# A minibinder against a putative quinol monooxygenase

The target is a putative quinol monooxygenase from Solimonas.

Target sequence: MSLTHLAFVLAKPDCTGPLAARIAELAVEAAGEPGCIEFTIHQSSDDPALWFLYSSWQSAEALAEHLEHGSGRHFAEASGGLLEESMDVHSFIRRRPLRADTLAIAA

Starting binder: LLEALGLIDESMVEGITEEERLIFGVAMETAAKILERQLEKRAAGRTEEEKKEDEEDQVRVFMRMAEDFVEDLRSKN

The predicted pose of the binder on its target:
Amino acid sequence: MSLTHLAFVLAKPDCTGPLAARIAELAVEAAGEPGCIEFTIHQSSDDPALWFLYSSWQSAEALAEHLEHGSGRHFAEASGGLLEESMDVHSFIRRRPLRADTLAIAA
Amino acid sequence: LLEALGLIDESMVEGITEEERLIFGVAMETAAKILERQLEKRAAGRTEEEKKEDEEDQVRVFMRMAEDFVEDLRSKN
């Protein structure tokens, strides 16, 4: 079961440069980690302090390894003093599509 | 900013998967909450007209982020 991970990151006003550097390092390192399907970073064009990090992982174990021992942990340690507020994070289990928005009817 | 979620219609999310649509919805709700908290921080000492301008600015931030994210998701399909 693959997972999708979302993280919203908001820099302190005087930390947009250092945060951008840490996010760029994170994206490069994460892309080389086992089980990373993709890792994409988005910076708001209207508010350069606001970032949205989108990633996909082959398994819950791969995502957990990233967060606990890999570049995700390194980023959390390096960015702790750079954020205006705590990161907003979400994880999603990618499920095989069911037919329509209702429960699948046994074929 | 919750009203801005209603500005996102089904034509905007065409071309992305059902799973991506769920992810997009959570992402935009999260963005709306962040921007609302920033509005609340700025509200102290501001006139009603300044508060209205701040809200309009944040709606623009929200809508452009939505458009950018959908375009990125579409490029992956």

All structures and binding outcomes here come from computed models, and none is measured.

## K41R/F69L/D72H

On binder helix 2, K41 forms a salt bridge with target E84. On helix 3, F69 lies against target F52 and Y54, and D72 hydrogen-bonds to target H42. The K41R/F69L/D72H mutant is predicted to be a stronger binder than the starting design, and becomes the parent.

R41 bridges to both E84 and E85, while L69 keeps the F52 contact. H72 rests against target T40, H42 and Y54 and hydrogen-bonds to E38, which also gains a salt bridge from binder K76. The broader contacts of arginine and histidine plausibly help, but the three effects cannot be separated.

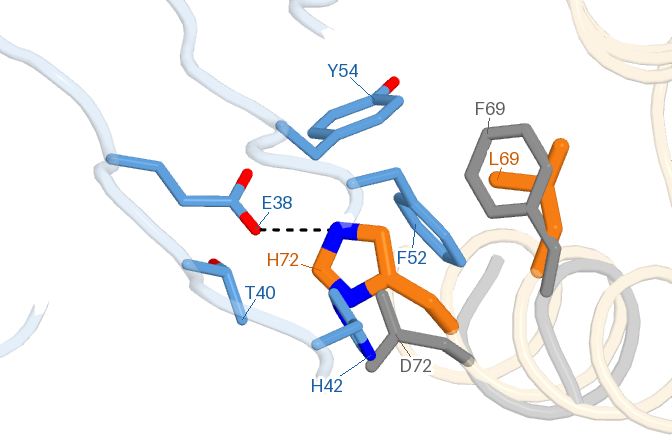
D72H and F69L, with old side chains in gray, new ones in orange, and target E38, T40, H42, F52 and Y54 in blue. Each close-up shows one of several predicted models, with close polar atoms joined by dashes; the discussion ignores those that don't recur across predictions.

## R64A/D68N

On helix 3, R64 hydrogen-bonds to target S45 and pairs with D46, while binder D68 only grazes target F52. If you make R64A/D68N, predicted binding stays about level, and the parent is kept.

A64 hardly reaches D46, and N68 gains a hydrogen bond to target H42. Either the arginine's contacts are worth little or the new bond offsets their loss.

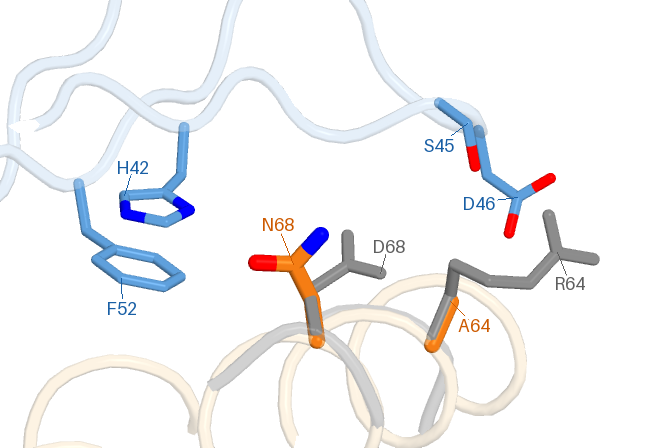
R64A and D68N with target H42, S45, D46 and F52.

## E19S/I23R

Early in helix 2, E19 forms a salt bridge with target R94, and I23 nestles among target T4, L6 and F92. E19S/I23R versus the parent: far weaker in the prediction, so neither substitution is retained.

The mutant cannot be placed reliably on the target. Pushing a charge into a largely nonpolar patch while removing a salt bridge is a likely cause.

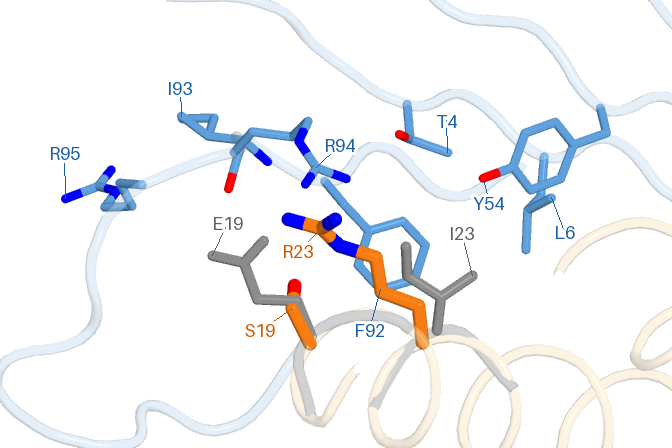
E19S and I23R laid onto the parent's pose, near target T4, L6, F92 and R94.

## R41V/L69V

Binder R41 pairs with target E84 and E85, and binder L69 contacts target F52. With valine at both positions, the binder is predicted to bind far more weakly than the parent, which stays.

No dependable bound arrangement emerges. Valine cannot form salt bridges and has less reach than leucine, so both helices may lose their hold.

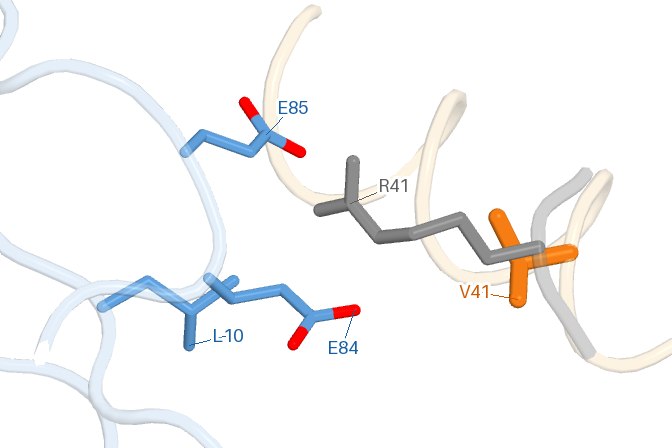
R41V with target L10, E84 and E85.

## T30W/L69I

T30, midway along helix 2, touches target F8, D88 and H90 and hydrogen-bonds to the histidine. Binder L69 leans on target F52. The T30W/L69I mutant is modelled as a far weaker binder than the parent and is dropped.

W30 contacts target F8 and F92 but loses the hydrogen bond, while I69 still meets F52. Binder A31 closes in on F8, but binder I23 and V26 lose F92 and H90, respectively. The bulky indole may be disturbing its neighbours, though isoleucine's branching could also cost something.

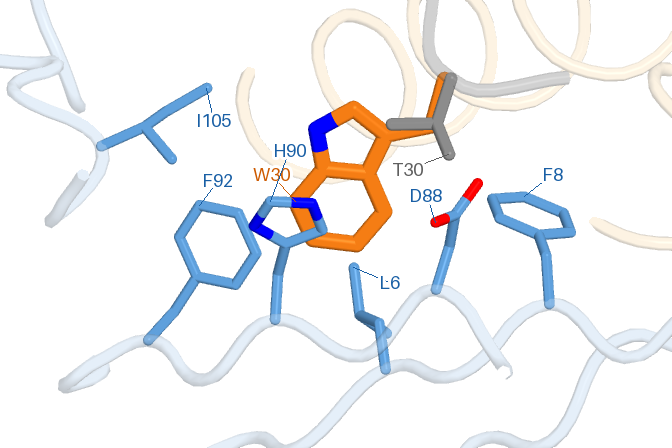
T30W with target F8, D88, H90 and F92.

## R41H/R64K

Both arginines engage target acids: R41 pairs with E84 and E85, and R64 with D46. If you make R41H/R64K, predicted binding goes down, and the parent stands.

H41 makes no lasting contact and K64 merely brushes target S45 and D46, although binder K76 settles against target E38. Since removing R64 was tolerated earlier, the lost bridges at position 41 are the likelier cause.

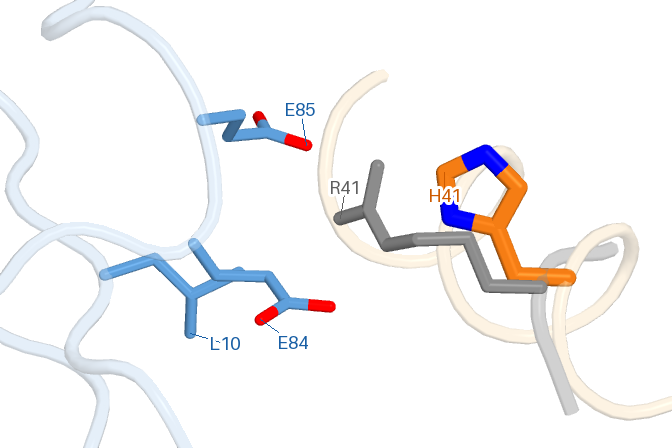
R41H with target L10, E84 and E85.

## A31L/K76L

A31 on helix 2 scarcely reaches target F8. K76, at the end of helix 3, pairs with target E38 and lies against Y54. A31L/K76L versus the parent: far stronger by prediction, and this mutant becomes the new parent.

L31 contacts target F8 and L50, L76 keeps Y54 without the salt bridge, and binder M65 gains target S44. Burying more nonpolar surface against the target's strands probably explains the gain, though neither leucine is tested alone.

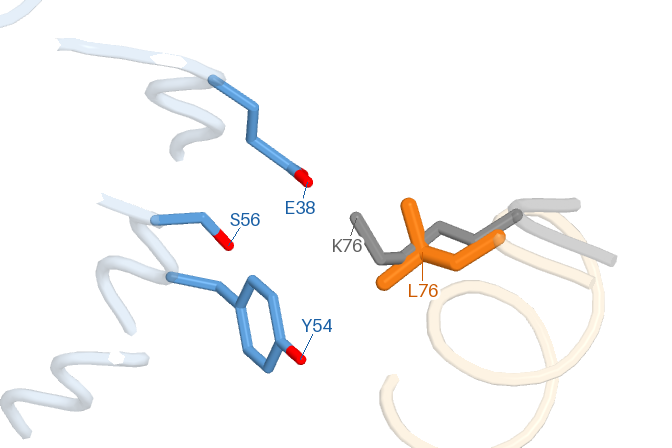
K76L with target E38, Y54 and S56.

## E56A/D57H

Neither E56 nor D57, both on helix 3, makes a consistent contact with the target. On evaluation, E56A/D57H is expected to bind about as strongly as the parent, and is not carried forward.

H57 hydrogen-bonds to the backbone of target D46. Elsewhere, binder E20 pairs with target R94 and binder L69 reaches target Y54. These additions bring no evident benefit, so extra contacts alone are a poor guide.

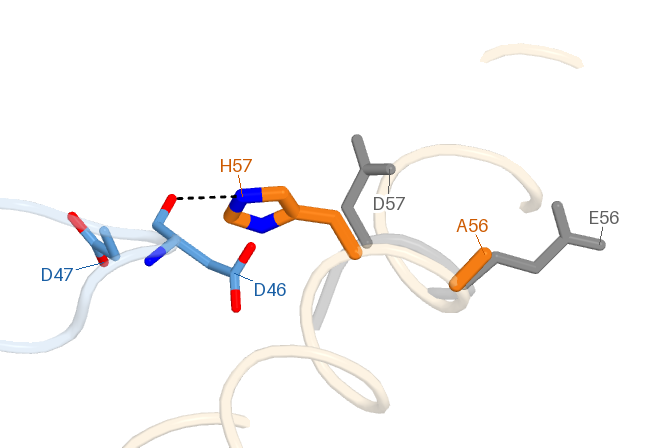
E56A and D57H with target D46 and D47.

## A27G/R64G

A27 on helix 2 sits against target F8, and R64 on helix 3 engages target S45 and D46. The A27G/R64G mutant is predicted to be a stronger binder than the parent and replaces it.

G27 only skims target L6 and F8, and G64 has no stable partner. Binder E19, E20 and L69 gain contacts with target R95, R94 and Y54, respectively. Glycine usually destabilizes helices, and the local contacts do not explain the gain. Perhaps trimming the side chains lets the helices seat differently.

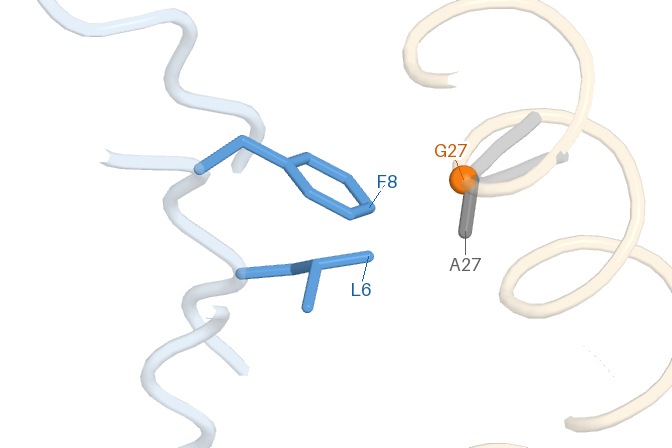
A27G with target L6 and F8.

## L73F/L76K

Near the end of helix 3, L73 and L76 both rest on target Y54. If you make L73F/L76K, predicted binding falls steeply, so both leucines stay.

F73 still touches Y54, and K76 trades that ring for a salt bridge with target E38. Farther off, binder E19 loses packing with target R95, E20 its bridge to target R94, and R60 its contact with target D46. The ion pair may be a poor exchange for nonpolar packing, or the larger F73 may shift the binder.

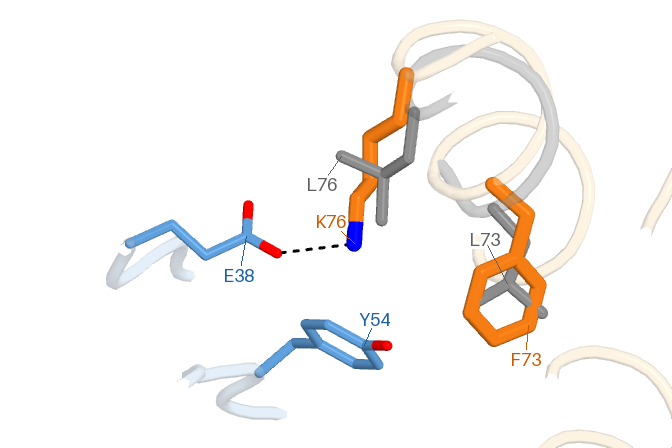
L73F and L76K with target E38 and Y54, the parent laid onto the mutant's pose.

## Q38E/L76R

Q38 on helix 2 contacts target L10, and binder L76 contacts target Y54. Q38E/L76R versus the parent: weaker as modelled, and the parent is unchanged.

R76 pairs with target E38, hydrogen-bonds to Y54 and S56, and lies along the tyrosine. Binder E38 keeps L10 but sits near the like-charged target E84. Binder I23, V26 and T30 pick up target S91, V89 and M87, while binder E19 loses target R94 and R95. Repulsion and a shifted helix 2 may outweigh the arginine's new bonds.

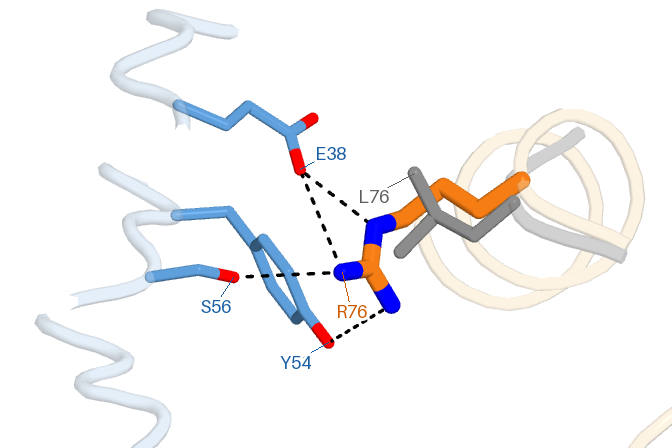
L76R with target E38, Y54 and S56, the parent laid onto the mutant's pose.

## D68A/L69R

On helix 3, D68 now lies against target F52, and L69 against both F52 and Y54. Once evaluated, D68A/L69R is predicted to bind far more weakly than the parent and is set aside.

Its position on the target is uncertain. Asparagine was tolerated at 68, so suspicion falls mainly on putting a long, charged side chain into leucine's nonpolar seat.

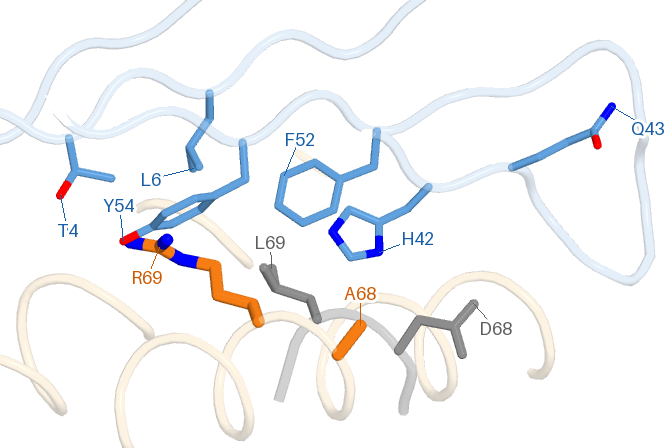
D68A and L69R with target L6, H42, F52 and Y54.

## L69N/H72S

Binder L69 covers target F52 and Y54. One turn along, H72 touches target T40, H42 and Y54 and hydrogen-bonds to E38 and T40. The L69N/H72S mutant is computed to be a far weaker binder than the parent, which is kept.

Again there is no trustworthy pose. Short polar side chains probably leave the aromatic patch uncovered and fail to replace histidine's bonds.

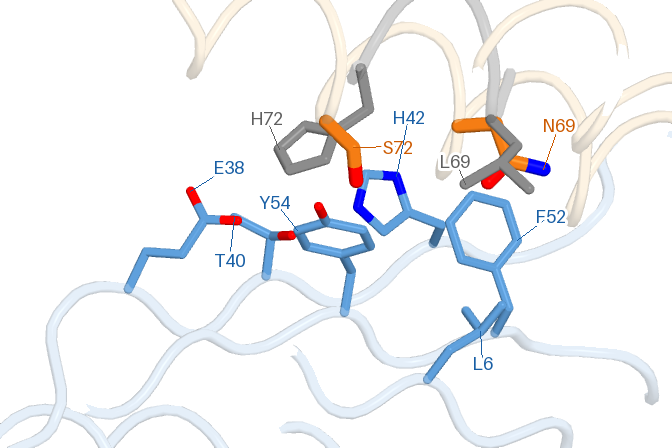
L69N and H72S laid onto the parent's pose, near target E38, T40, H42, F52 and Y54.

## T30I/D68L

Binder T30 contacts target F8 and D88 and hydrogen-bonds to H90, while binder D68 touches target F52. If you make T30I/D68L, modelled binding drops, and the parent remains.

L68 keeps F52, but I30 moves to target M87 and V89, with binder V26 and I34 also gaining contacts along that stretch. Binder E19 loses target R95, and E20 loses target R94. The threonine hydroxyl may help hold helix 2 in register.

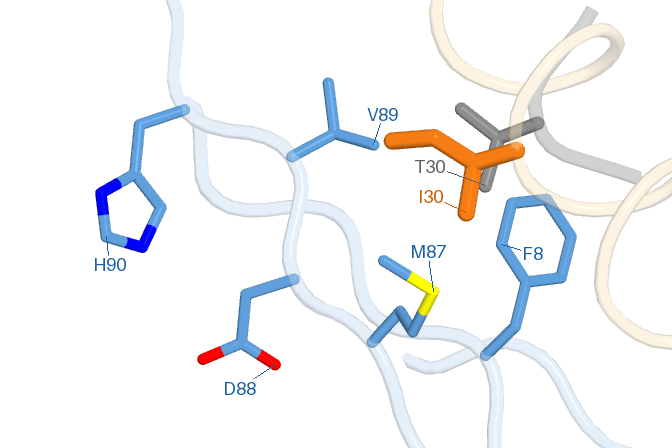
T30I with target F8, M87, D88, V89 and H90.

## T30V/R41F/M65V

Binder T30 bonds to target H90, and R41 to target E84 and E85. M65 on helix 3 spreads across target S44, L50, W51 and F52. T30V/R41F/M65V versus the parent: far weaker by prediction, so none is adopted.

V30 touches target F8, M87 and V89 without the hydrogen bond, F41 just grazes E84, and V65 retains only F52. Binder E19 and E20 lose the same contacts as in the preceding mutant. Valine is close to threonine in size, which again points to the hydroxyl, but all three substitutions could contribute.

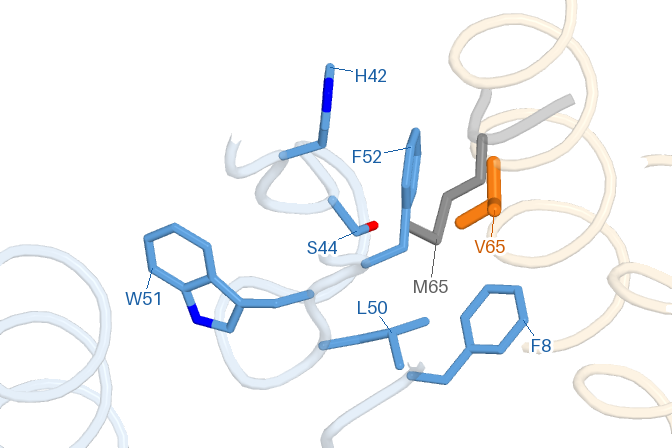
M65V with target S44, L50, W51 and F52.

## E20L/Q38I

On helix 2, E20 pairs with target R94 and Q38 lies against target L10. With E20L/Q38I, the binder is expected to bind far more weakly than the parent, which stands.

L20 makes only glancing contact with target Y54 and R94. I38 keeps L10, but binder R41 loses its packing against target E84. The missing salt bridge and disturbed arginine may both matter, though these modest changes hardly explain so large a drop.

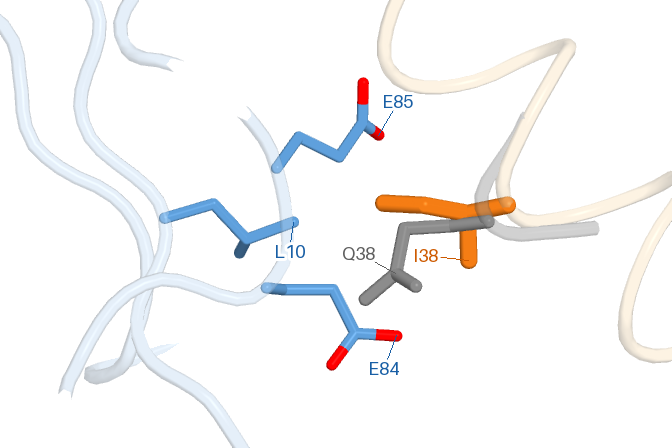
Q38I with target L10, E84 and E85.

## A27G/A31L/K41R/R64G/F69L/D72H/K76L

The best design carries these seven substitutions. It has a confidently modelled interface and is predicted to bind far more strongly than the starting binder.

Final binder: LLEALGLIDESMVEGITEEERLIFGVGMETLAKILERQLERRAAGRTEEEKKEDEEDQVRVFMGMAEDLVEHLRSLN

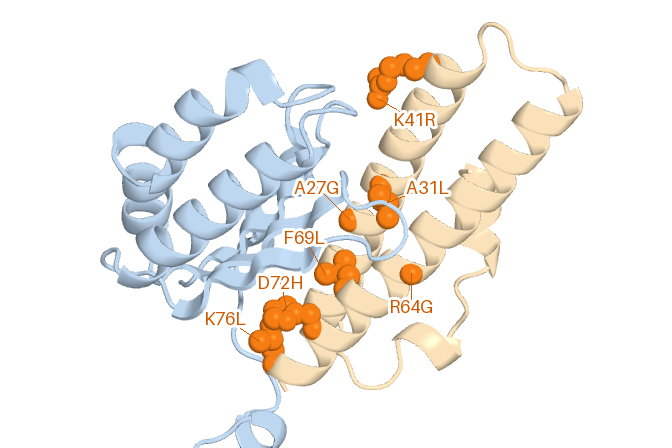
The final complex, with the target in pale blue, the binder in pale orange, and side chains that differ from the start as orange spheres.

The predictions favor two helices laying nonpolar side chains across the target's strands, with salt bridges to the flanking loops. Because substitutions always come in groups, preferences at single positions are inferences.

On binder helix 2, they favor hydrophobic L22, I23 and V26 around target F92, and L31 and I34 against target F8. Position 27 can be very small, and position 30 suits a threonine that hydrogen-bonds to target H90. Acids at 19 and 20 complement target R94, arginines at 37 and 41 meet target E84, E85 and D88, and glutamine is the preferred residue of those tried at 38.

On helix 3, they favor a long, flexible methionine at 65, leucines at 69, 73 and 76 over target F52 and Y54, and histidine at 72 bonding to target E38 and T40. Positions 56, 57 and 64 appear tolerant.

The changes to avoid are those found in mutants predicted to bind more weakly: positive charge at 23 or 76, polar or beta-branched residues at 69, loss of the hydroxyl at 30 or the charges at 19, 20 and 41, shorter side chains at 65 or 72, phenylalanine at 73, and glutamate or isoleucine at 38.